# An antibody Fv against a tick BACK domain-containing protein

The target was a BACK domain-containing protein from Ixodidae: MHGVLVENVAMLYAAAIKFEAKDLEEFCFRFAMNHLTAVVQTDAFHKLEESAVKSFITKAAVYGAFKY

The starting Fv, numbered sequentially along each chain, was: VH: EVQLLESGGGLVQPGGSLRLSCAASGFTFSYYPMSWVRQAPGKGLEWVSAISGSRGSTYYADSVKGRFTISRDNSKNTLYLQMNSLRAEDTAVYYCAKTLFPFGYWGQGTLVTVSS VL: DIQMTQSPSSLSASVGDRVTITCRASQSISFYLNWYQQKPGKAPKLLIYAFDFLLSGVPSRFSGSGSGTDFTLTISSLQPEDFATYYCQQIESRHSFTFGQGTKVEIK

Predicted structure:
Amino acid sequence: MHGVLVENVAMLYAAAIKFEAKDLEEFCFRFAMNHLTAVVQTDAFHKLEESAVKSFITKAAVYGAFKY
Amino acid sequence: EVQLLESGGGLVQPGGSLRLSCAASGFTFSYYPMSWVRQAPGKGLEWVSAISGSRGSTYYADSVKGRFTISRDNSKNTLYLQMNSLRAEDTAVYYCAKTLFPFGYWGQGTLVTVSS
Amino acid sequence: DIQMTQSPSSLSASVGDRVTITCRASQSISFYLNWYQQKPGKAPKLLIYAFDFLLSGVPSRFSGSGSGTDFTLTISSLQPEDFATYYCQQIESRHSFTFGQGTKVEIK
Repeated sequence: MHGVLVENVAMLYAAAIKFEAKDLEEFCFRFAMNHLTAVVQTDAFHKLEESAVKSFITKAAVYGAFKY
Repeated sequence: EVQLLESGGGLVQPGGSLRLSCAASGFTFSYYPMSWVRQAPGKGLEWVSAISGSRGSTYYADSVKGRFTISRDNSKNTLYLQMNSLRAEDTAVYYCAKTLFPFGYWGQGTLVTVSS
Repeated sequence: DIQMTQSPSSLSASVGDRVTITCRASQSISFYLNWYQQKPGKAPKLLIYAFDFLLSGVPSRFSGSGSGTDFTLTISSLQPEDFATYYCQQIESRHSFTFGQGTKVEIK
């Protein structure tokens, strides 16, 4: 996706939720899962509102990120 | 490579109607919310309306609610603004804009003049 | 609606000066703040998104800072091509995306 980067994807995910951009939300989520360790360490991730973090973690659990 | 091309502006009398179009290319149009922003001569920027991706929710500034309708055709990569009951204060350059980051792309604008 | 108030409305500065423009929101907008540059007869151009992320291709003399309701655009060393009007915009409210009234920067 043009312009989606490890450094900004967390903010774009939160914005996609806020603006009901479902296809973009799903793309950003899958992109983040493919780069998870790097994404959770970004300034963008640390700026997320609590609700966006909760949404992200909940989706990651369904995706299977926390199998243990 | 991203392009936004507005059209449909012109001179119209108060109470008249115009339909603006914005042809988009160079990105996955259906993924992104889109906006119309206007600028009256010598004035600042004013957000007018926004629409989300596919089957999108629509939002309007109070100054245009009930008179303007935003829509999109994702199969044609085109954004629309139907403007009815036009008033002199609607006179402005109208920009099609992709408002979500990380893209800062705006069209060239199309002039709408509402004058008796 | 979230009201955005910019200051100053205009300023004059010399090439090489540090210039600061402030933007105040009527309520917290988290990180949902953009800065735009507009030159006469041209469409606005995004400089900074998420209040402090510099868009690729924008000169590093531009920077953003702030928190919650108070945000600043800084030009560390003003250049002749920076003569323009600058706008902040909030995108926190999905019901409206309001702009500040603009700051005109004039080069002495």

All structures and binding outcomes here were computed, and none came from an assay.

## CDR-L3 and the neighbouring VH loops

The first design combined VL E92Y with VL F97M, and the modelled interaction got stronger. VL E92 had formed a salt bridge with target K18 but lay near the like charge of target E49. Tyrosine kept the backbone hydrogen bond to K18 and rested against that lysine, plausibly trading mixed electrostatics for packing. VL M97 touched target F19 as the phenylalanine had, while VH P33 gained contact with target F19 and VL S30 with target E49. Neither mutation could be credited alone, and both entered the working design.

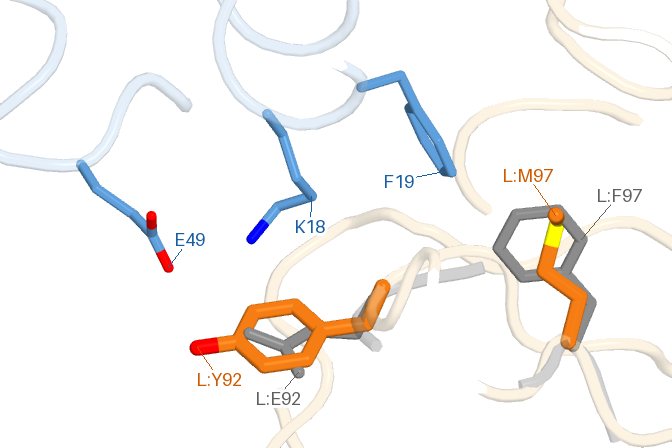
VL E92Y and VL F97M with target K18, F19 and E49, showing old side chains in gray, new ones in orange and target residues in blue. Throughout, dashed lines are the polar contacts of just the one model drawn; the discussion ignores those that don't recur across predictions.

Next, VH L100M with VL M97Y gave a large predicted loss. In CDR-H3, leucine had touched target L12 and F19; methionine kept F19 but exchanged L12 for A15 and L24. VL Y97 still met target F19, yet VH P33 lost that residue, VH Y32 lost target M1 and VL S30 lost target E49. The longer side chains may have crowded the space around F19.

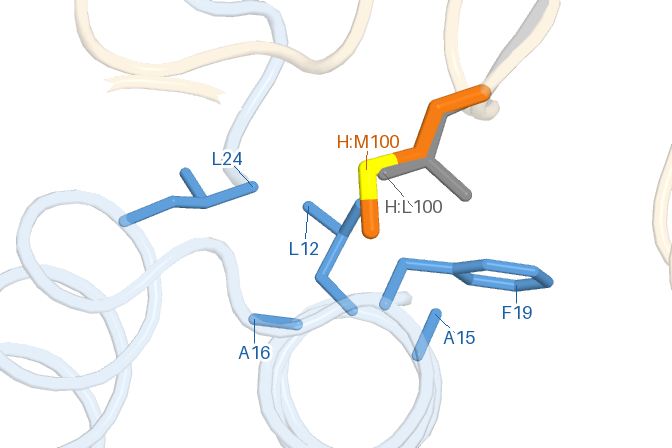
VH L100M with target L12, A15, A16, F19 and L24.

A design pairing VH S54I with the reversion VL Y92E came out behind in the prediction. VH position 54, in CDR-H2, only grazed target D23 with either side chain. VL E92 regained its salt bridge to target K18 in place of the ring's packing, and VL S30 parted from target E49. This suggested that covering K18 was worth more than pairing with its charge, although the VH mutation may have contributed.

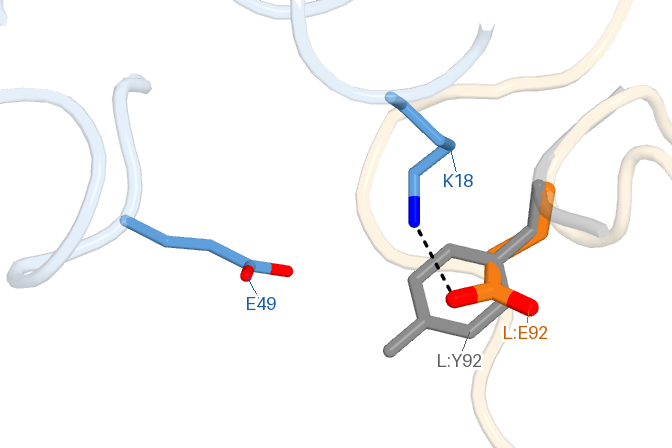
VL Y92E beside target K18 and E49.

## The CDR1 loops and their surroundings

With VL Y32K and VL F51E, the modelled interface deteriorated sharply. VL Y32 in CDR-L1 had lain against target A15 and K18, and VL F51 in CDR-L2 against target K47. Neither charged replacement held a stable contact, even though glutamate could in principle pair with K47. VL Y49 gained target M11, but other packing went, including that of VH F101 on target A15. The rings probably suited the long hydrocarbon stems of the target lysines.

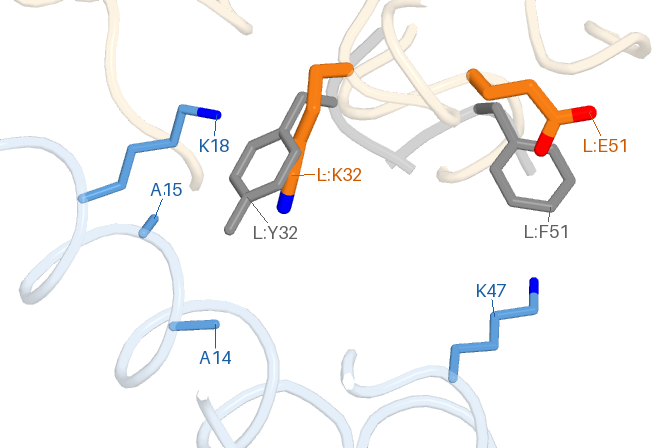
VL Y32K and VL F51E with target A14, A15, K18 and K47.

The design carrying VH Y32P and VL S93L was predicted to bind more weakly. VL position 93 made no lasting contact before or after. In CDR-H1, proline gave up the tyrosine's packing on target M1 and L24, and neighbouring VH Y31 lost target M1, D23 and L24, suggesting a displaced loop. New hydrogen bonds from VH S52 and the VH S54 backbone to target E20 did not compensate.

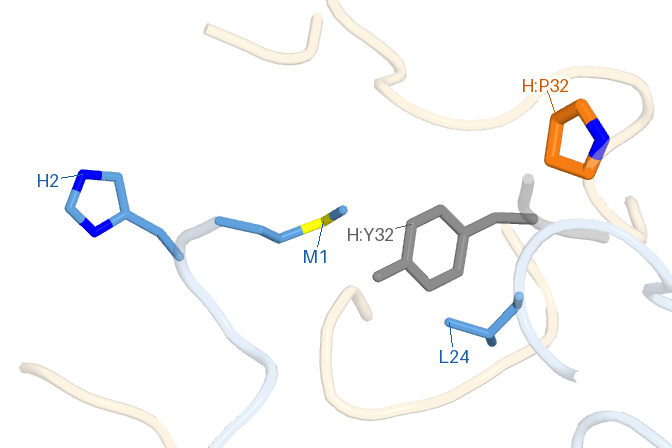
VH Y32P with target M1, H2 and L24.

VL Y32F together with VL Y92L came out far behind in the prediction. Phenylalanine preserved the packing on target A15 and K18, whereas VL L92 lost the backbone hydrogen bond to K18 and scarcely reached it. The contacts therefore pointed to position 92, without excluding a role for the missing hydroxyl at 32. A side chain can influence a backbone bond, for instance by changing how its loop sits.

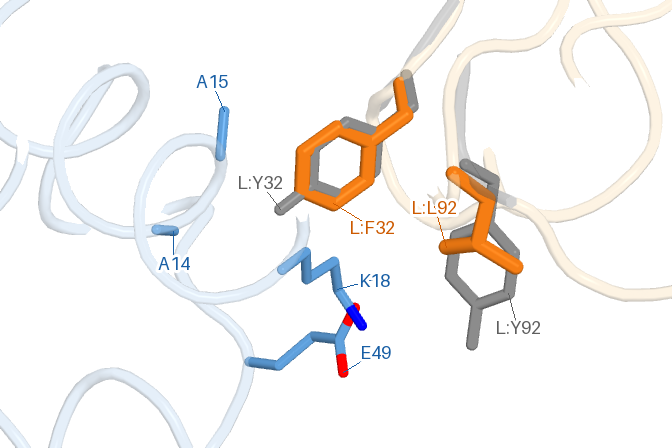
VL Y32F and VL Y92L with target A14, A15, K18 and E49.

When VH Y32N was combined with VH P102L, the modelled interaction became much weaker. Asparagine did not maintain the ring's contacts with target M1 and L24. In CDR-H3, leucine kept the proline's contact with target G3 but lost L12. VH Y31 also left target L24, and VL F31 left target K47. Removing an aromatic surface and relaxing a proline-constrained loop could each have been costly.

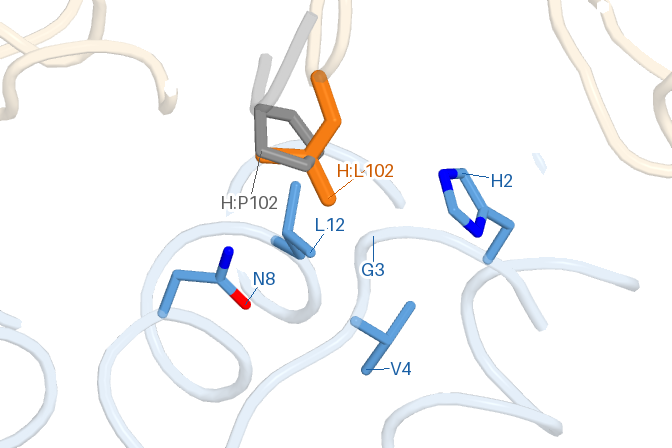
VH P102L with target H2, G3, V4, N8 and L12.

The mutations VH Y31E and VL Y32S produced a large predicted loss. VH Y31 had covered target M1, D23 and L24, and VL Y32 had covered target A15 and K18. The mutant could not be placed reliably on the target, so its contacts were unknown. Losing a ring from each chain, while putting an acid where it might face D23, was a plausible cause.

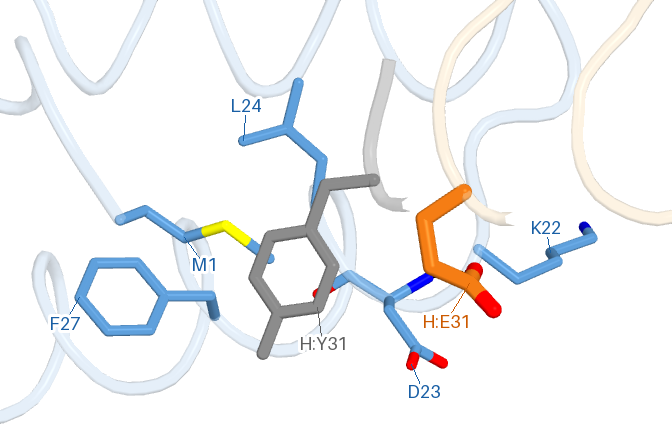
VH Y31E with target M1, K22, D23, L24 and F27.

VH Y32I with VL R94W also fell far behind in the prediction. Isoleucine, although hydrophobic, failed to hold target M1 and L24, as had proline and asparagine. In CDR-L3, arginine had supplied a salt bridge to target E20 and a hydrogen bond to the target K18 backbone, besides packing on F19 and E20. Tryptophan retained only the F19 contact, so its bulk apparently could not replace those polar interactions. The working design still carried just VL E92Y and F97M.

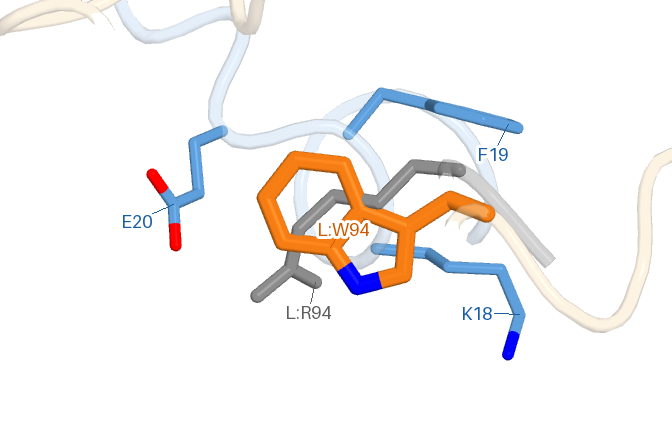
VL R94W with target K18, F19 and E20.

## The target's N-terminal segment and the VL face

The next design introduced VH T28N and VH F103E, and the modelled interface improved. In CDR-H1, asparagine settled against target M1, which threonine had only brushed. In CDR-H3, glutamate kept contact with target H2 but gave up G3. A polar side chain may have suited the histidine's surroundings, but no salt bridge appeared, and the contacts did not fully explain the gain. Both mutations joined the working design.

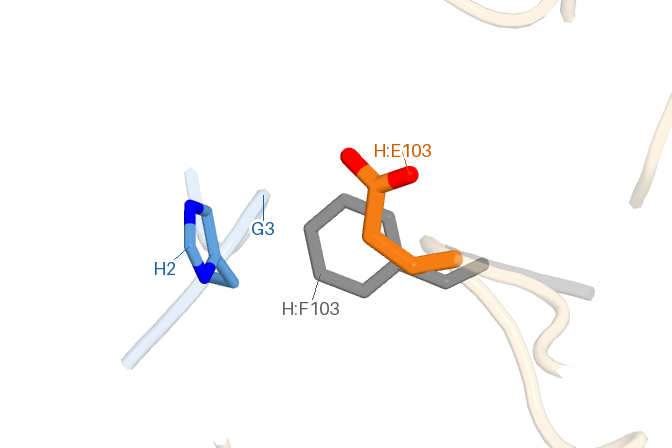
VH F103E beside target H2 and G3.

VH N28D with VL Y92W left the prediction essentially unchanged. Aspartate touched target M1 as asparagine had. Tryptophan preserved both the packing and the backbone hydrogen bond at target K18, and also reached target E49. Either ring thus seemed acceptable at VL 92, but the working design kept VH N28 and VL Y92.

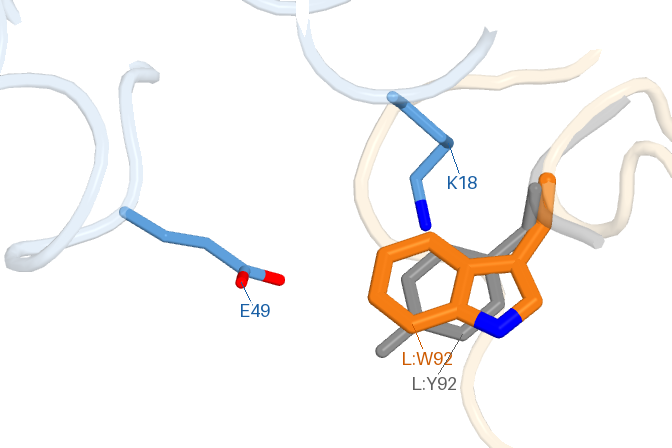
VL Y92W beside target K18 and E49.

A design with VL Y49R and VL A50S was predicted to bind far more weakly. The framework residue VL Y49 had hydrogen-bonded to target N8, and VL A50 in CDR-L2 had touched target M11. No dependable arrangement of the new complex emerged. Added charge and polarity may have been ill suited to the area around the hydrophobic M11.

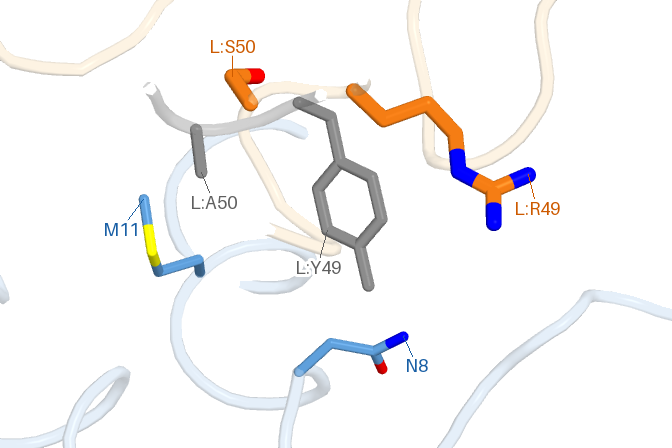
VL Y49R and VL A50S with target N8 and M11.

Combining the reversion VH N28T with VL Y92L made the modelled interaction much weaker. Threonine still contacted target M1, and VH Y31 gained target F27. Leucine again lost the backbone hydrogen bond to target K18, making only glancing contact with K18 and E49. Because VL Y32 was intact this time, the result strengthened the inference that leucine was a poor substitute for a ring at VL 92, although it was never tested alone.

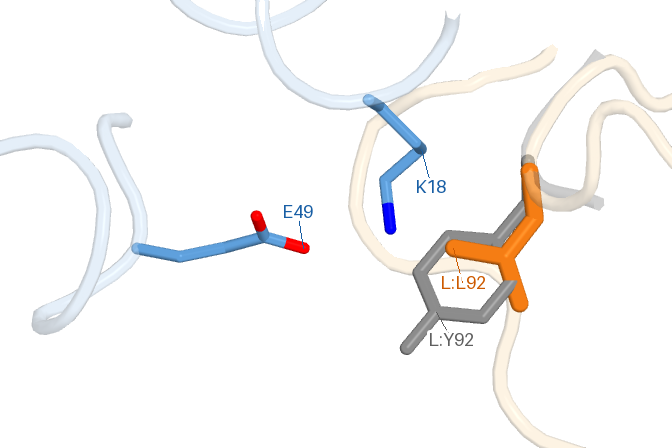
VL Y92L beside target K18 and E49.

## The VH loops around target F19 and L12

With VH P33I and VH S52Y, the modelled interface deteriorated greatly. Isoleucine in CDR-H1 met target F19 as proline had. Tyrosine in CDR-H2 also packed there, where serine had only skimmed target F19 and E20. Further contacts appeared, including VH P102 with target N8 and VL F53 with target A44. The contacts did not explain the loss; crowding or altered loop geometry was possible.

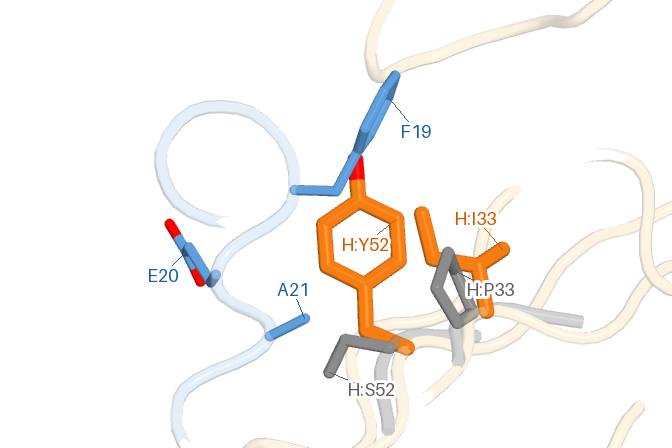
VH P33I and VH S52Y with target F19, E20 and A21.

VH Y32W with VL L55H came out ahead in the prediction. Tryptophan retained target M1 and L24 and extended to L12, while VH P102 shifted from target L12 to V4. VL position 55, in CDR-L2, had no persistent contact with either side chain. A larger ring spanning the hydrophobic patch was the likelier explanation, consistent with the contacts lost by proline, asparagine and isoleucine, though an indirect effect of VL H55 remained possible. The working design took both mutations.

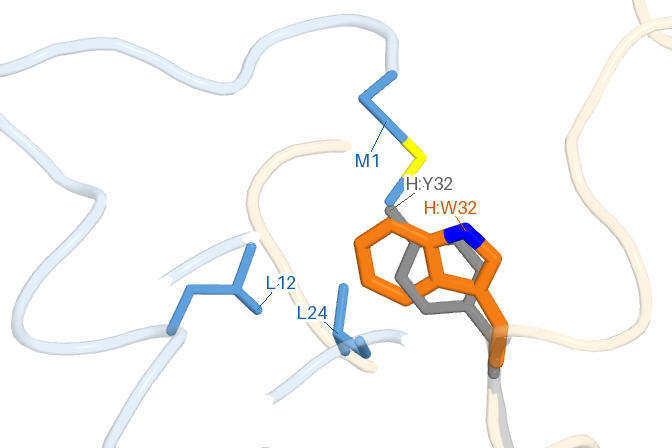
VH Y32W with target M1, L12 and L24.

Pairing VH F101L with VL S30R brought a large predicted loss. In CDR-H3, phenylalanine had rested on target M11 and L12; leucine kept L12 but exchanged M11 for G3. Nearby, VH L100 lost target L12, VH P102 lost target G3 and VH P33 lost target F19. In CDR-L1, arginine replaced the serine's marginal contacts with a salt bridge to target E49 and a hydrogen bond to the target K47 backbone. Disturbed central packing apparently outweighed these additions, and neither mutation was kept.

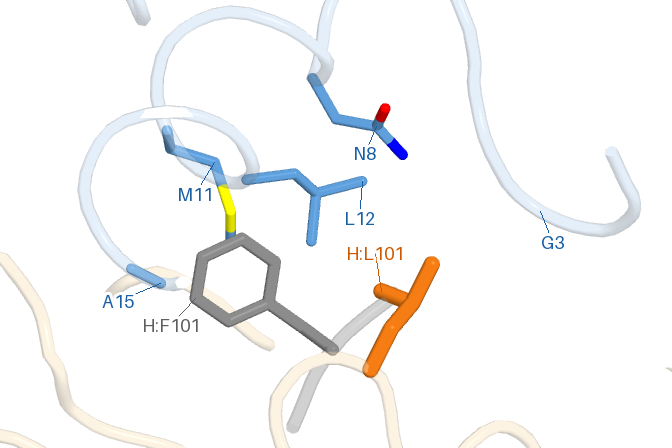
VH F101L with target G3, N8, M11, L12 and A15.

## The whole interface

The best design overall carried VH T28N, Y32W and F103E with VL L55H, E92Y and F97M. It was predicted to bind much more tightly than the starting Fv, and its interface was modelled with confidence.

Its sequence was: VH: EVQLLESGGGLVQPGGSLRLSCAASGFNFSYWPMSWVRQAPGKGLEWVSAISGSRGSTYYADSVKGRFTISRDNSKNTLYLQMNSLRAEDTAVYYCAKTLFPEGYWGQGTLVTVSS VL: DIQMTQSPSSLSASVGDRVTITCRASQSISFYLNWYQQKPGKAPKLLIYAFDFLHSGVPSRFSGSGSGTDFTLTISSLQPEDFATYYCQQIYSRHSMTFGQGTKVEIK

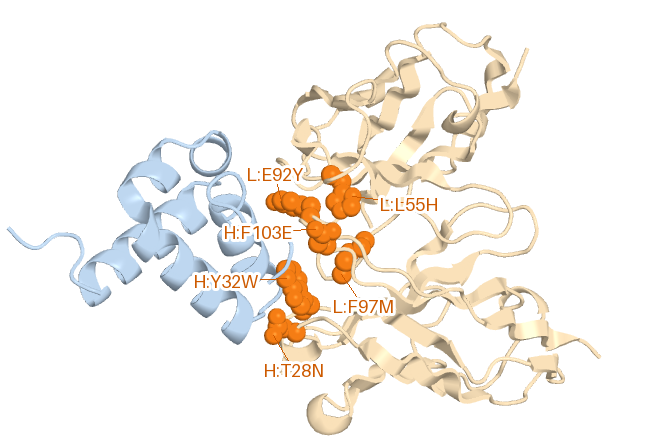
The final complex, with the target in pale blue, the binder in pale orange and side chains that differ from the start as orange spheres.

The predictions favored aromatic packing on the target's hydrophobic residues. A large ring at VH 32, with tryptophan in the best design, covered target M1, L12 and L24 alongside VH Y31, and VH F101 lay on target M11 and L12. VH P33, VH L100 and VL M97 surrounded target F19. Rings were also favored against the target's lysines: VL Y32 and a tyrosine or tryptophan at VL 92 for K18, and VL F51 for K47. The favored polar contacts included VL R94 with target E20 and VL Y49 with target N8, while VH 28 and 103 accepted polar side chains near the target's N-terminus.

Since mutations came in pairs, these preferences remained inferences. The predictions argued against small or charged replacements for the tyrosines at VH 31, VH 32 and VL 32, against leucine at VL 92, VH 101 or VH 102, and against extra bulk around target F19. They favored preserving the existing packing over adding hydrogen bonds or salt bridges at its expense.